A helical minibinder for the 2Fe-2S ferredoxin-type domain of an N-demethylase

The target is the 2Fe-2S ferredoxin-type domain of the heme-dependent oxidative N-demethylase beta subunit from Ectopseudomonas mendocina.

Target sequence: FRVELARSGQQLEVAADESLLEALEAAGVEVPNLCRGGVCGQCQTPWLKGDVEHRDHFLSANERTSSLMPCVSRGCGSPILLDL

Starting minibinder, 68 residues: DTREFRRRLSSLFIELIIESQKSPDKKRVFLKYRSKMINLAKESGVSSKMYRKLESALSRMYDKIMNQ

Folding the sequences together gives this model.
Amino acid sequence: FRVELARSGQQLEVAADESLLEALEAAGVEVPNLCRGGVCGQCQTPWLKGDVEHRDHFLSANERTSSLMPCVSRGCGSPILLDL
Amino acid sequence: DTREFRRRLSSLFIELIIESQKSPDKKRVFLKYRSKMINLAKESGVSSKMYRKLESALSRMYDKIMNQ
């Protein structure tokens, strides 16, 4: 799936066999993280636009309306816009 | 190697979530698992930056558990 970073203007493609967090790191974008398993909240990242499949076990329903955990969560076909 | 630390840490967070839902004493369950996670971090020799991340994650998890 495709990702755009709102602050830098960078565009990424996230392969099916890599996480969004891994793709961000490969592009030189630092994202806080700890567990990398969707359970600790440390990688929570604001998301502005696009369809997201939330796979985390941490964020509330309200938090998921405006953010995602890139260590486990993914875009759903349409490009997503991150506040990075 | 931080991969094993992260794997073990994720398991402890999951156990904490499950046990806190079963127990009437959520604070005792939290403190038990906080101690296990701190000991794991010491045994793994993690950086001071990683310790600060762990403390932040624990504080956030405490609020989540106690406000349910």

The site consists almost entirely of loops. One target stretch, from N33 to Q44, presents the nonpolar side chains of L34 and V39 among cysteines, glycines and accessible backbone groups. A second supplies F58 and the helical residue E63.

The binder meets this surface with two helices. On helix 1, R6, L9 and S10 face target N33 to R36, while F13 and I14 lie against target V39. On helix 3, M50, K53 and L54 meet target N33 and L34, A57 rests on target Q42, and R60, M61 and K64 gather around target F58. All structures here are computed, and every stated effect on binding comes from calculation rather than experiment.

1. The first mutant combines F13D and M61L, and its predicted affinity is lower than that of the starting design. Binder F13 originally covers target V39 and C40, and M61 touches target F58. The mutant cannot be placed reliably on the target, so its contacts are unknown. Burying a carboxylate against a nonpolar patch is a plausible cost, although M61L may contribute.

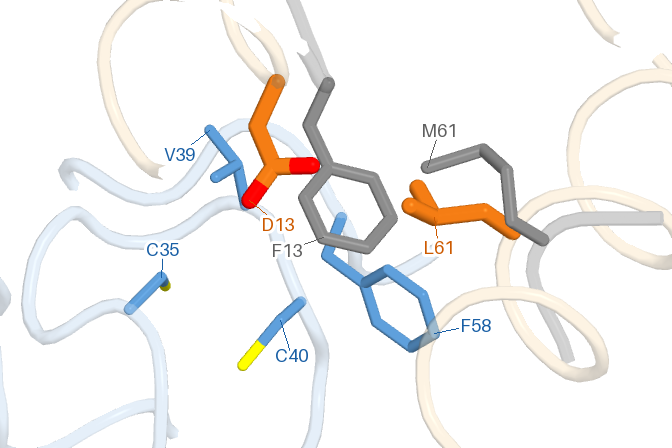
F13D and M61L beside target V39, C40 and F58, with old side chains in gray, new ones in orange and target residues in blue. In every panel, a dashed line is a polar contact in that particular model; only those that persist from model to model count as bonds in the text.

2. Pairing R6M with F13V is predicted to destabilize the complex. In the starting design, binder R6 hydrogen-bonds to target N33 and the L34 backbone while lying along L34, C35 and R36. No dependable model of the mutant complex emerges. Methionine cannot donate those hydrogen bonds and valine has less reach than phenylalanine, so either substitution could be responsible.

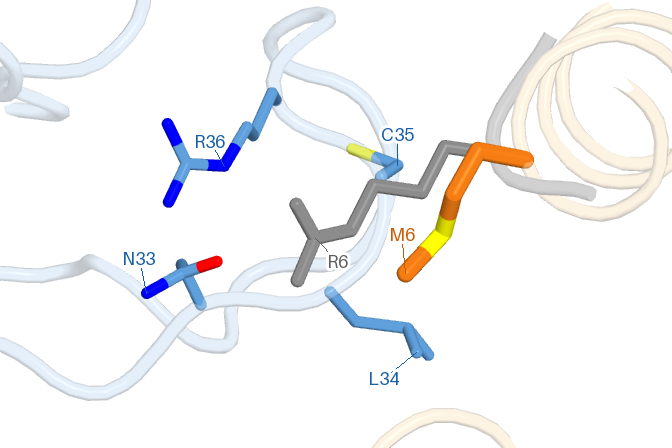
R6M with target N33, L34, C35 and R36.

3. With R6D, F13M and A57Y together, the binder underperforms the starting design in silico. Aspartate might seem a better neighbor than arginine for target R36, but it is probably too short to preserve the original hydrogen bonds. Tyrosine also puts a large ring where alanine meets target Q42. The binding geometry is uncertain, and the three effects cannot be separated.

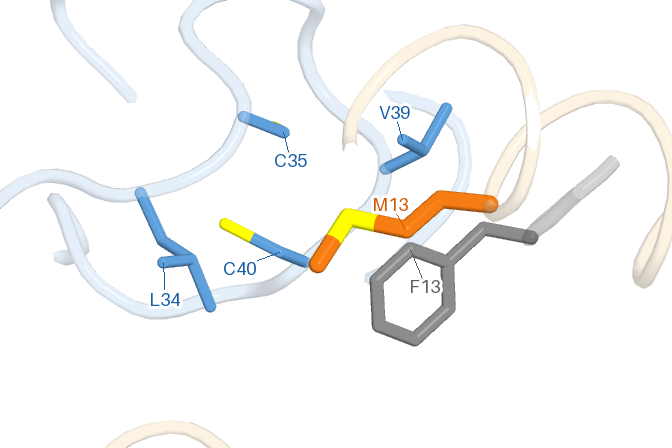
F13M near target L34, C35, V39 and C40.

4. The substitutions R6Q and S10M leave predicted affinity essentially unchanged. Binder Q6 keeps the hydrogen bonds to target N33 and the L34 backbone, showing that a neutral amide can make them. M10 gives up serine's hydrogen bond to the target C35 backbone and lies against G37. Elsewhere, binder I17 replaces I14 against target V39, and binder S56 gains a hydrogen bond to target Q42. Gains and losses appear to cancel, and neither substitution is kept.

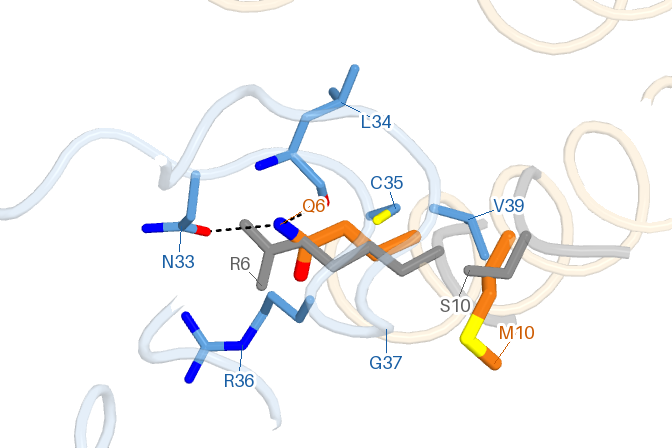
R6Q and S10M alongside target N33 to G37 and V39.

5. When A57L accompanies R60G, the modelled interaction gets weaker than in the starting design. Binder R60 hydrogen-bonds to target Q44 and the G41 backbone, leans on F58 and forms a salt bridge with E63. Glycine has no side chain to do any of this and tends to loosen helices. That loss is a likely cost, but the mutant's placement is unreliable and leucine may also matter.

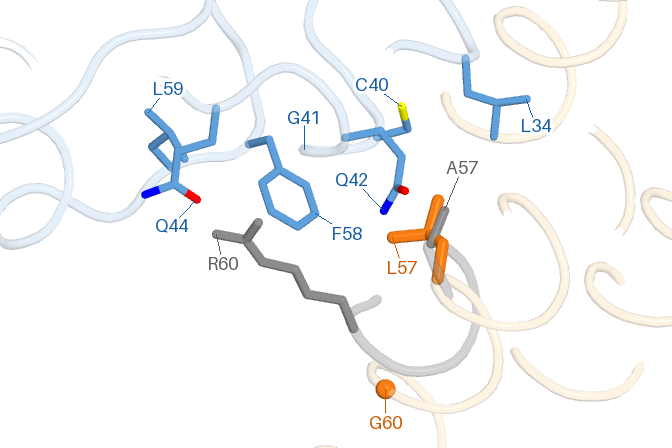
R60G and A57L, with the mutant laid onto the earlier design's pose, near target G41, Q42, Q44 and F58.

6. A mutant carrying R6Q, F13H and A57I is predicted to bind more weakly than the starting design. Its contacts cannot be assigned with confidence. Because R6Q is tolerated in mutant 4, suspicion falls on the more polar histidine facing target V39 and C40, and on the branched isoleucine facing target Q42.

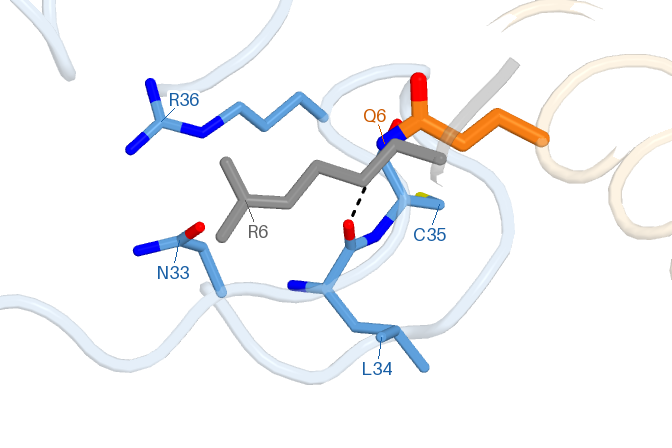
R6Q next to target N33, L34, C35 and R36.

7. On its own, A57L is predicted to diminish binding. The original alanine sets just a methyl group against target Q42, and the leucine mutant has no well-defined bound position. The likeliest inference is that helix 3 approaches too closely here to admit more bulk. This would also fit mutants 3, 5 and 6, which all enlarge binder residue 57.

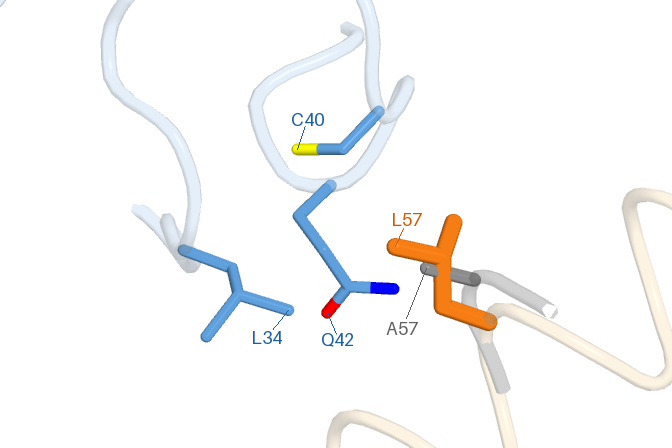
A57L among target L34, C40 and Q42.

8. The single substitution K53T is predicted to stabilize the complex. Binder K53 hydrogen-bonds to the target N33 backbone, whereas T53 nestles against target L34 and Q42. Binder M50 meanwhile loses its contact with L34. Close packing apparently serves this position better than a hydrogen bond from a long, flexible, charged side chain. The mutant becomes the best design so far, and T53 is carried forward.

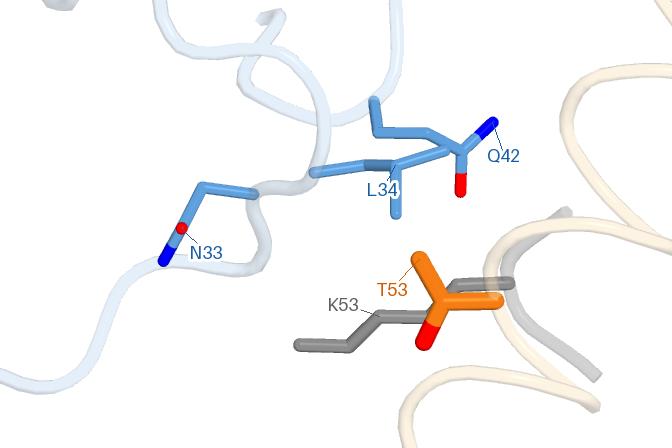
K53T with target N33, L34 and Q42.

9. Adding L54K to the T53 design makes the modelled interaction much weaker. Binder L54 belongs to the group of side chains surrounding target L34, and no reliable complex is obtained with lysine in its place. A charge in this nonpolar setting probably pays heavily for shedding water, and it might also disturb packing between the binder's own helices.

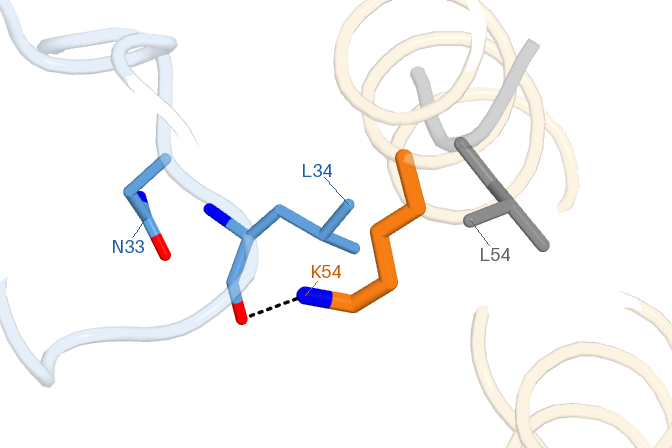
L54K beside target N33 and L34.

10. Next come F5Y, R6L and S10W, all on helix 1, and predicted affinity is far lower than for the best design so far. In that design, binder F5 only grazes target L34, while R6 and S10 hydrogen-bond to the backbone of target L34 and C35, respectively. Leucine cannot replace arginine's bond, and tryptophan may be too large to fit against the loop. Without a trustworthy bound structure, both explanations remain conjectures.

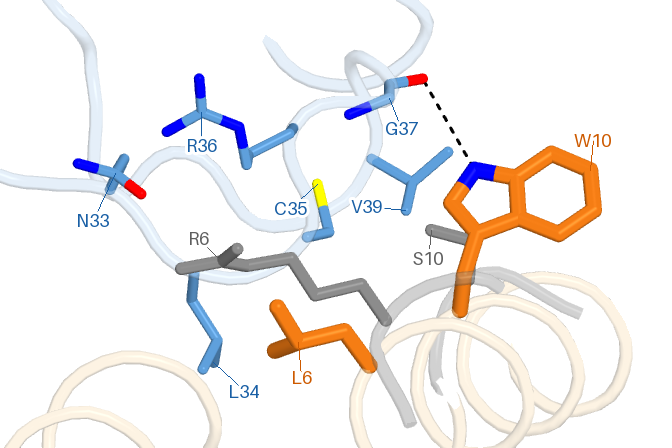
R6L and S10W alongside target N33 to G37 and V39.

11. The combination of R6Y, T53V and K64M underperforms the T53 design in silico by a wide margin. The new contacts are unresolved. Valine is close to threonine in shape, so the other substitutions seem likelier causes. Tyrosine is unlikely to reproduce arginine's fit along target L34 to R36, and methionine cannot donate the hydrogen bond that binder K64 makes to the target F58 backbone.

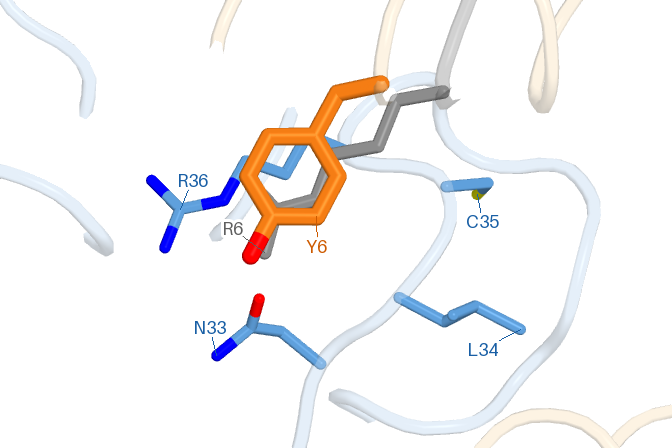
R6Y near target N33, L34, C35 and R36.

12. Introducing F5M, A57L and R60N is predicted to destabilize the complex greatly. Binder F5 is marginal to the interface, but A57L is already unfavorable alone in the starting design. Asparagine is also probably too short to span target G41, Q44, F58 and E63 as R60 does. Crowding and lost polar contacts may add up, though the modelling gives no firm arrangement to confirm this.

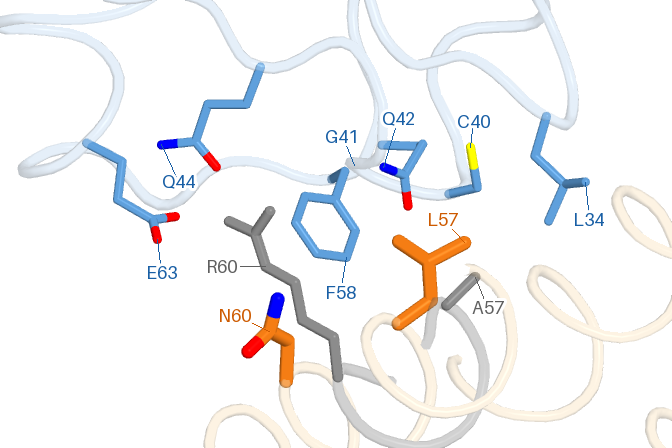
A57L and R60N with target G41, Q42, Q44, F58 and E63.

13. For the mutant with F13W, T53L and S56Y, predicted affinity is much lower than for the T53 design. Beforehand, binder F13 covers target V39 and C40, T53 contacts target L34 and Q42, and S56 just brushes Q42. All three side chains grow, and the mutant cannot be positioned with confidence. Overfilling of the interface is a reasonable inference, but it cannot be pinned on any one substitution.

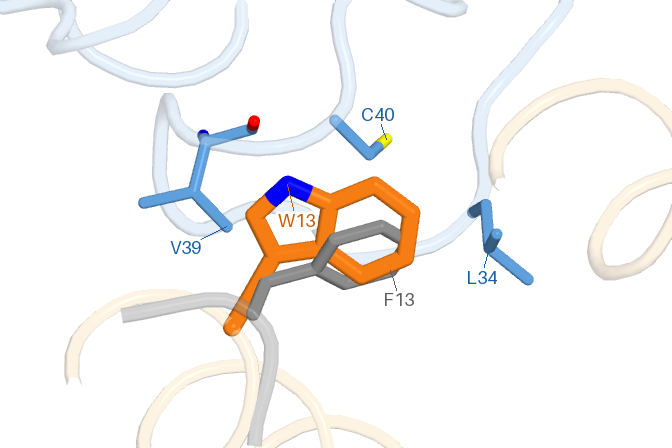
F13W beside target L34, V39 and C40.

14. Together, S10L and F13M are predicted to boost binding strongly. Binder L10 trades serine's hydrogen bond for packing against target C35 and G37, while M13 keeps the contacts with target V39 and C40. Binder I17 now reaches V39, and S56 hydrogen-bonds to target Q42. Binder R6 gains a hydrogen bond to target N33 but stops packing along L34 to R36. Nonpolar side chains of moderate size may follow this loop especially well, although neither substitution is tested alone. The result also suggests that R6D or A57Y accounts for mutant 3. L10 and M13 join T53 in the best design so far.

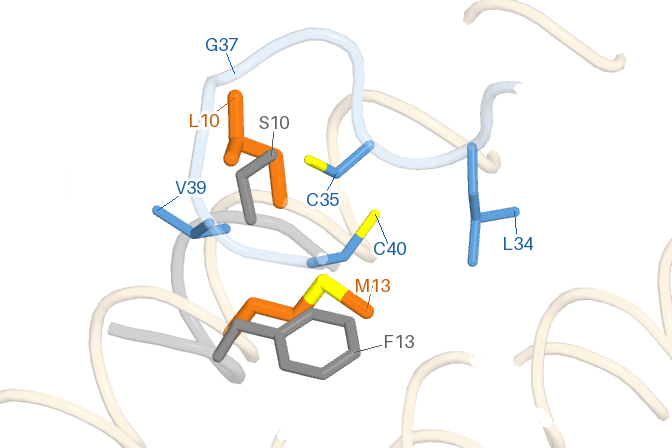
F13M and S10L with target C35, G37, V39 and C40.

15. With R6K and K64E added to that design, the modelled interaction gets far weaker. Binder K64 at this stage lies on target F58 and forms a salt bridge with E63, so glutamate would turn an attraction into a repulsion. Lysine at binder position 6 keeps the positive charge near target R36 but lacks arginine's forked hydrogen-bonding group. Either could hurt, and the mutant's bound geometry is too uncertain to decide between them.

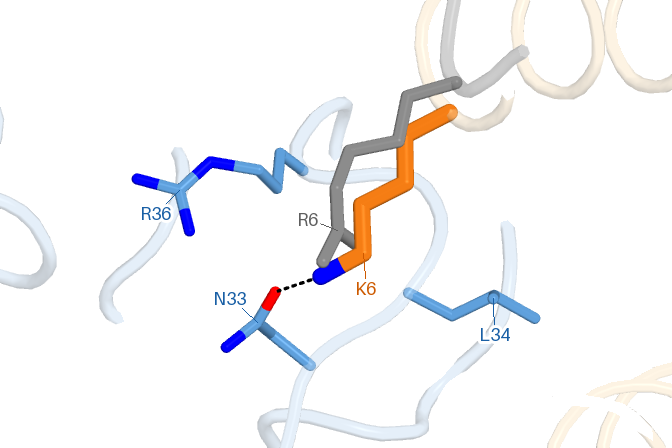
R6K next to target N33, L34 and R36.

16. A mutant bearing D1S, F5Y and T53L outperforms the best design so far in silico. Binder residue 1 makes no persistent target contact in either form, and Y5, like F5, only skims target L34. L53 touches target L34 and Q42, as threonine does, and may fill that space more completely. Binder R6 regains packing against target R36, and K64 hydrogen-bonds to the target F58 backbone, while binder M61 loses a contact with target C40. The contacts do not single out a cause, and all three substitutions are kept. In hindsight, mutants 10 and 13 probably suffer from substitutions other than F5Y and T53L.

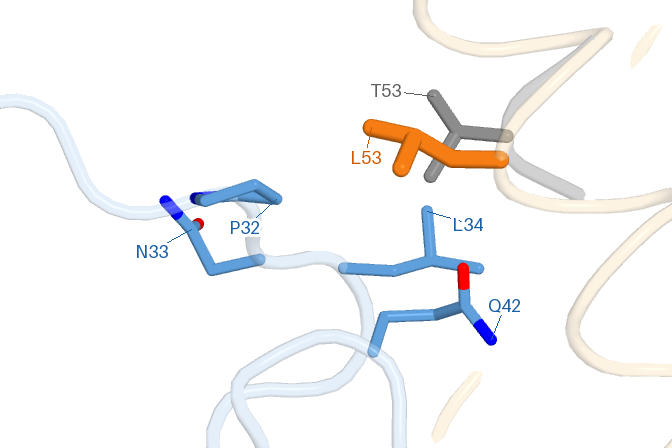
T53L among target P32, N33, L34 and Q42.

Mutant 16 is the best design overall. It differs from the start by D1S, F5Y, S10L, F13M and K53L, its interface is modelled with confidence, and its predicted affinity is far higher.

Final sequence: STREYRRRLLSLMIELIIESQKSPDKKRVFLKYRSKMINLAKESGVSSKMYRLLESALSRMYDKIMNQ

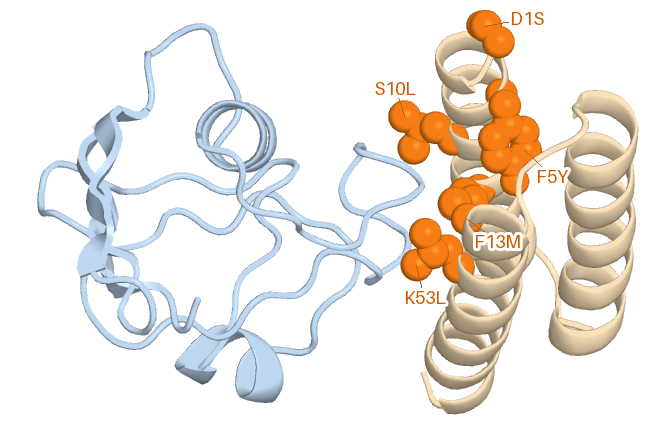
The whole final complex, with the target in pale blue, the binder in pale orange and side chains that differ from the start as orange spheres.

For this target, the predictions favor a nonpolar center built from medium-sized side chains. Binder L9, M50, L53 and L54 enclose target L34, while binder L10, M13 and I17 cover target C35, G37, V39 and C40. Position 53 does better with a side chain that packs than with lysine, and the support for leucine at 10 and methionine at 13 applies to the pair.

Around that center, the favored designs keep hydrogen-bond donors. Binder position 6 reaches target N33 and the L34 backbone with arginine, or with glutamine in one mutant, and binder S56 bonds to target Q42. The long, positive side chains of binder R60 and K64 lie against target F58, bond to the target backbone and pair with E63, although substitutions at 6, 60 and 64 are only ever tested alongside others.

The clearest things to avoid, each predicted from a single substitution, are lysine at binder position 54 and leucine in place of the small alanine at 57. Less directly, the predictions disfavor tryptophan at 10 or 13, polar residues at 13, a shortened side chain at 60, and an acidic residue at 64 facing target E63.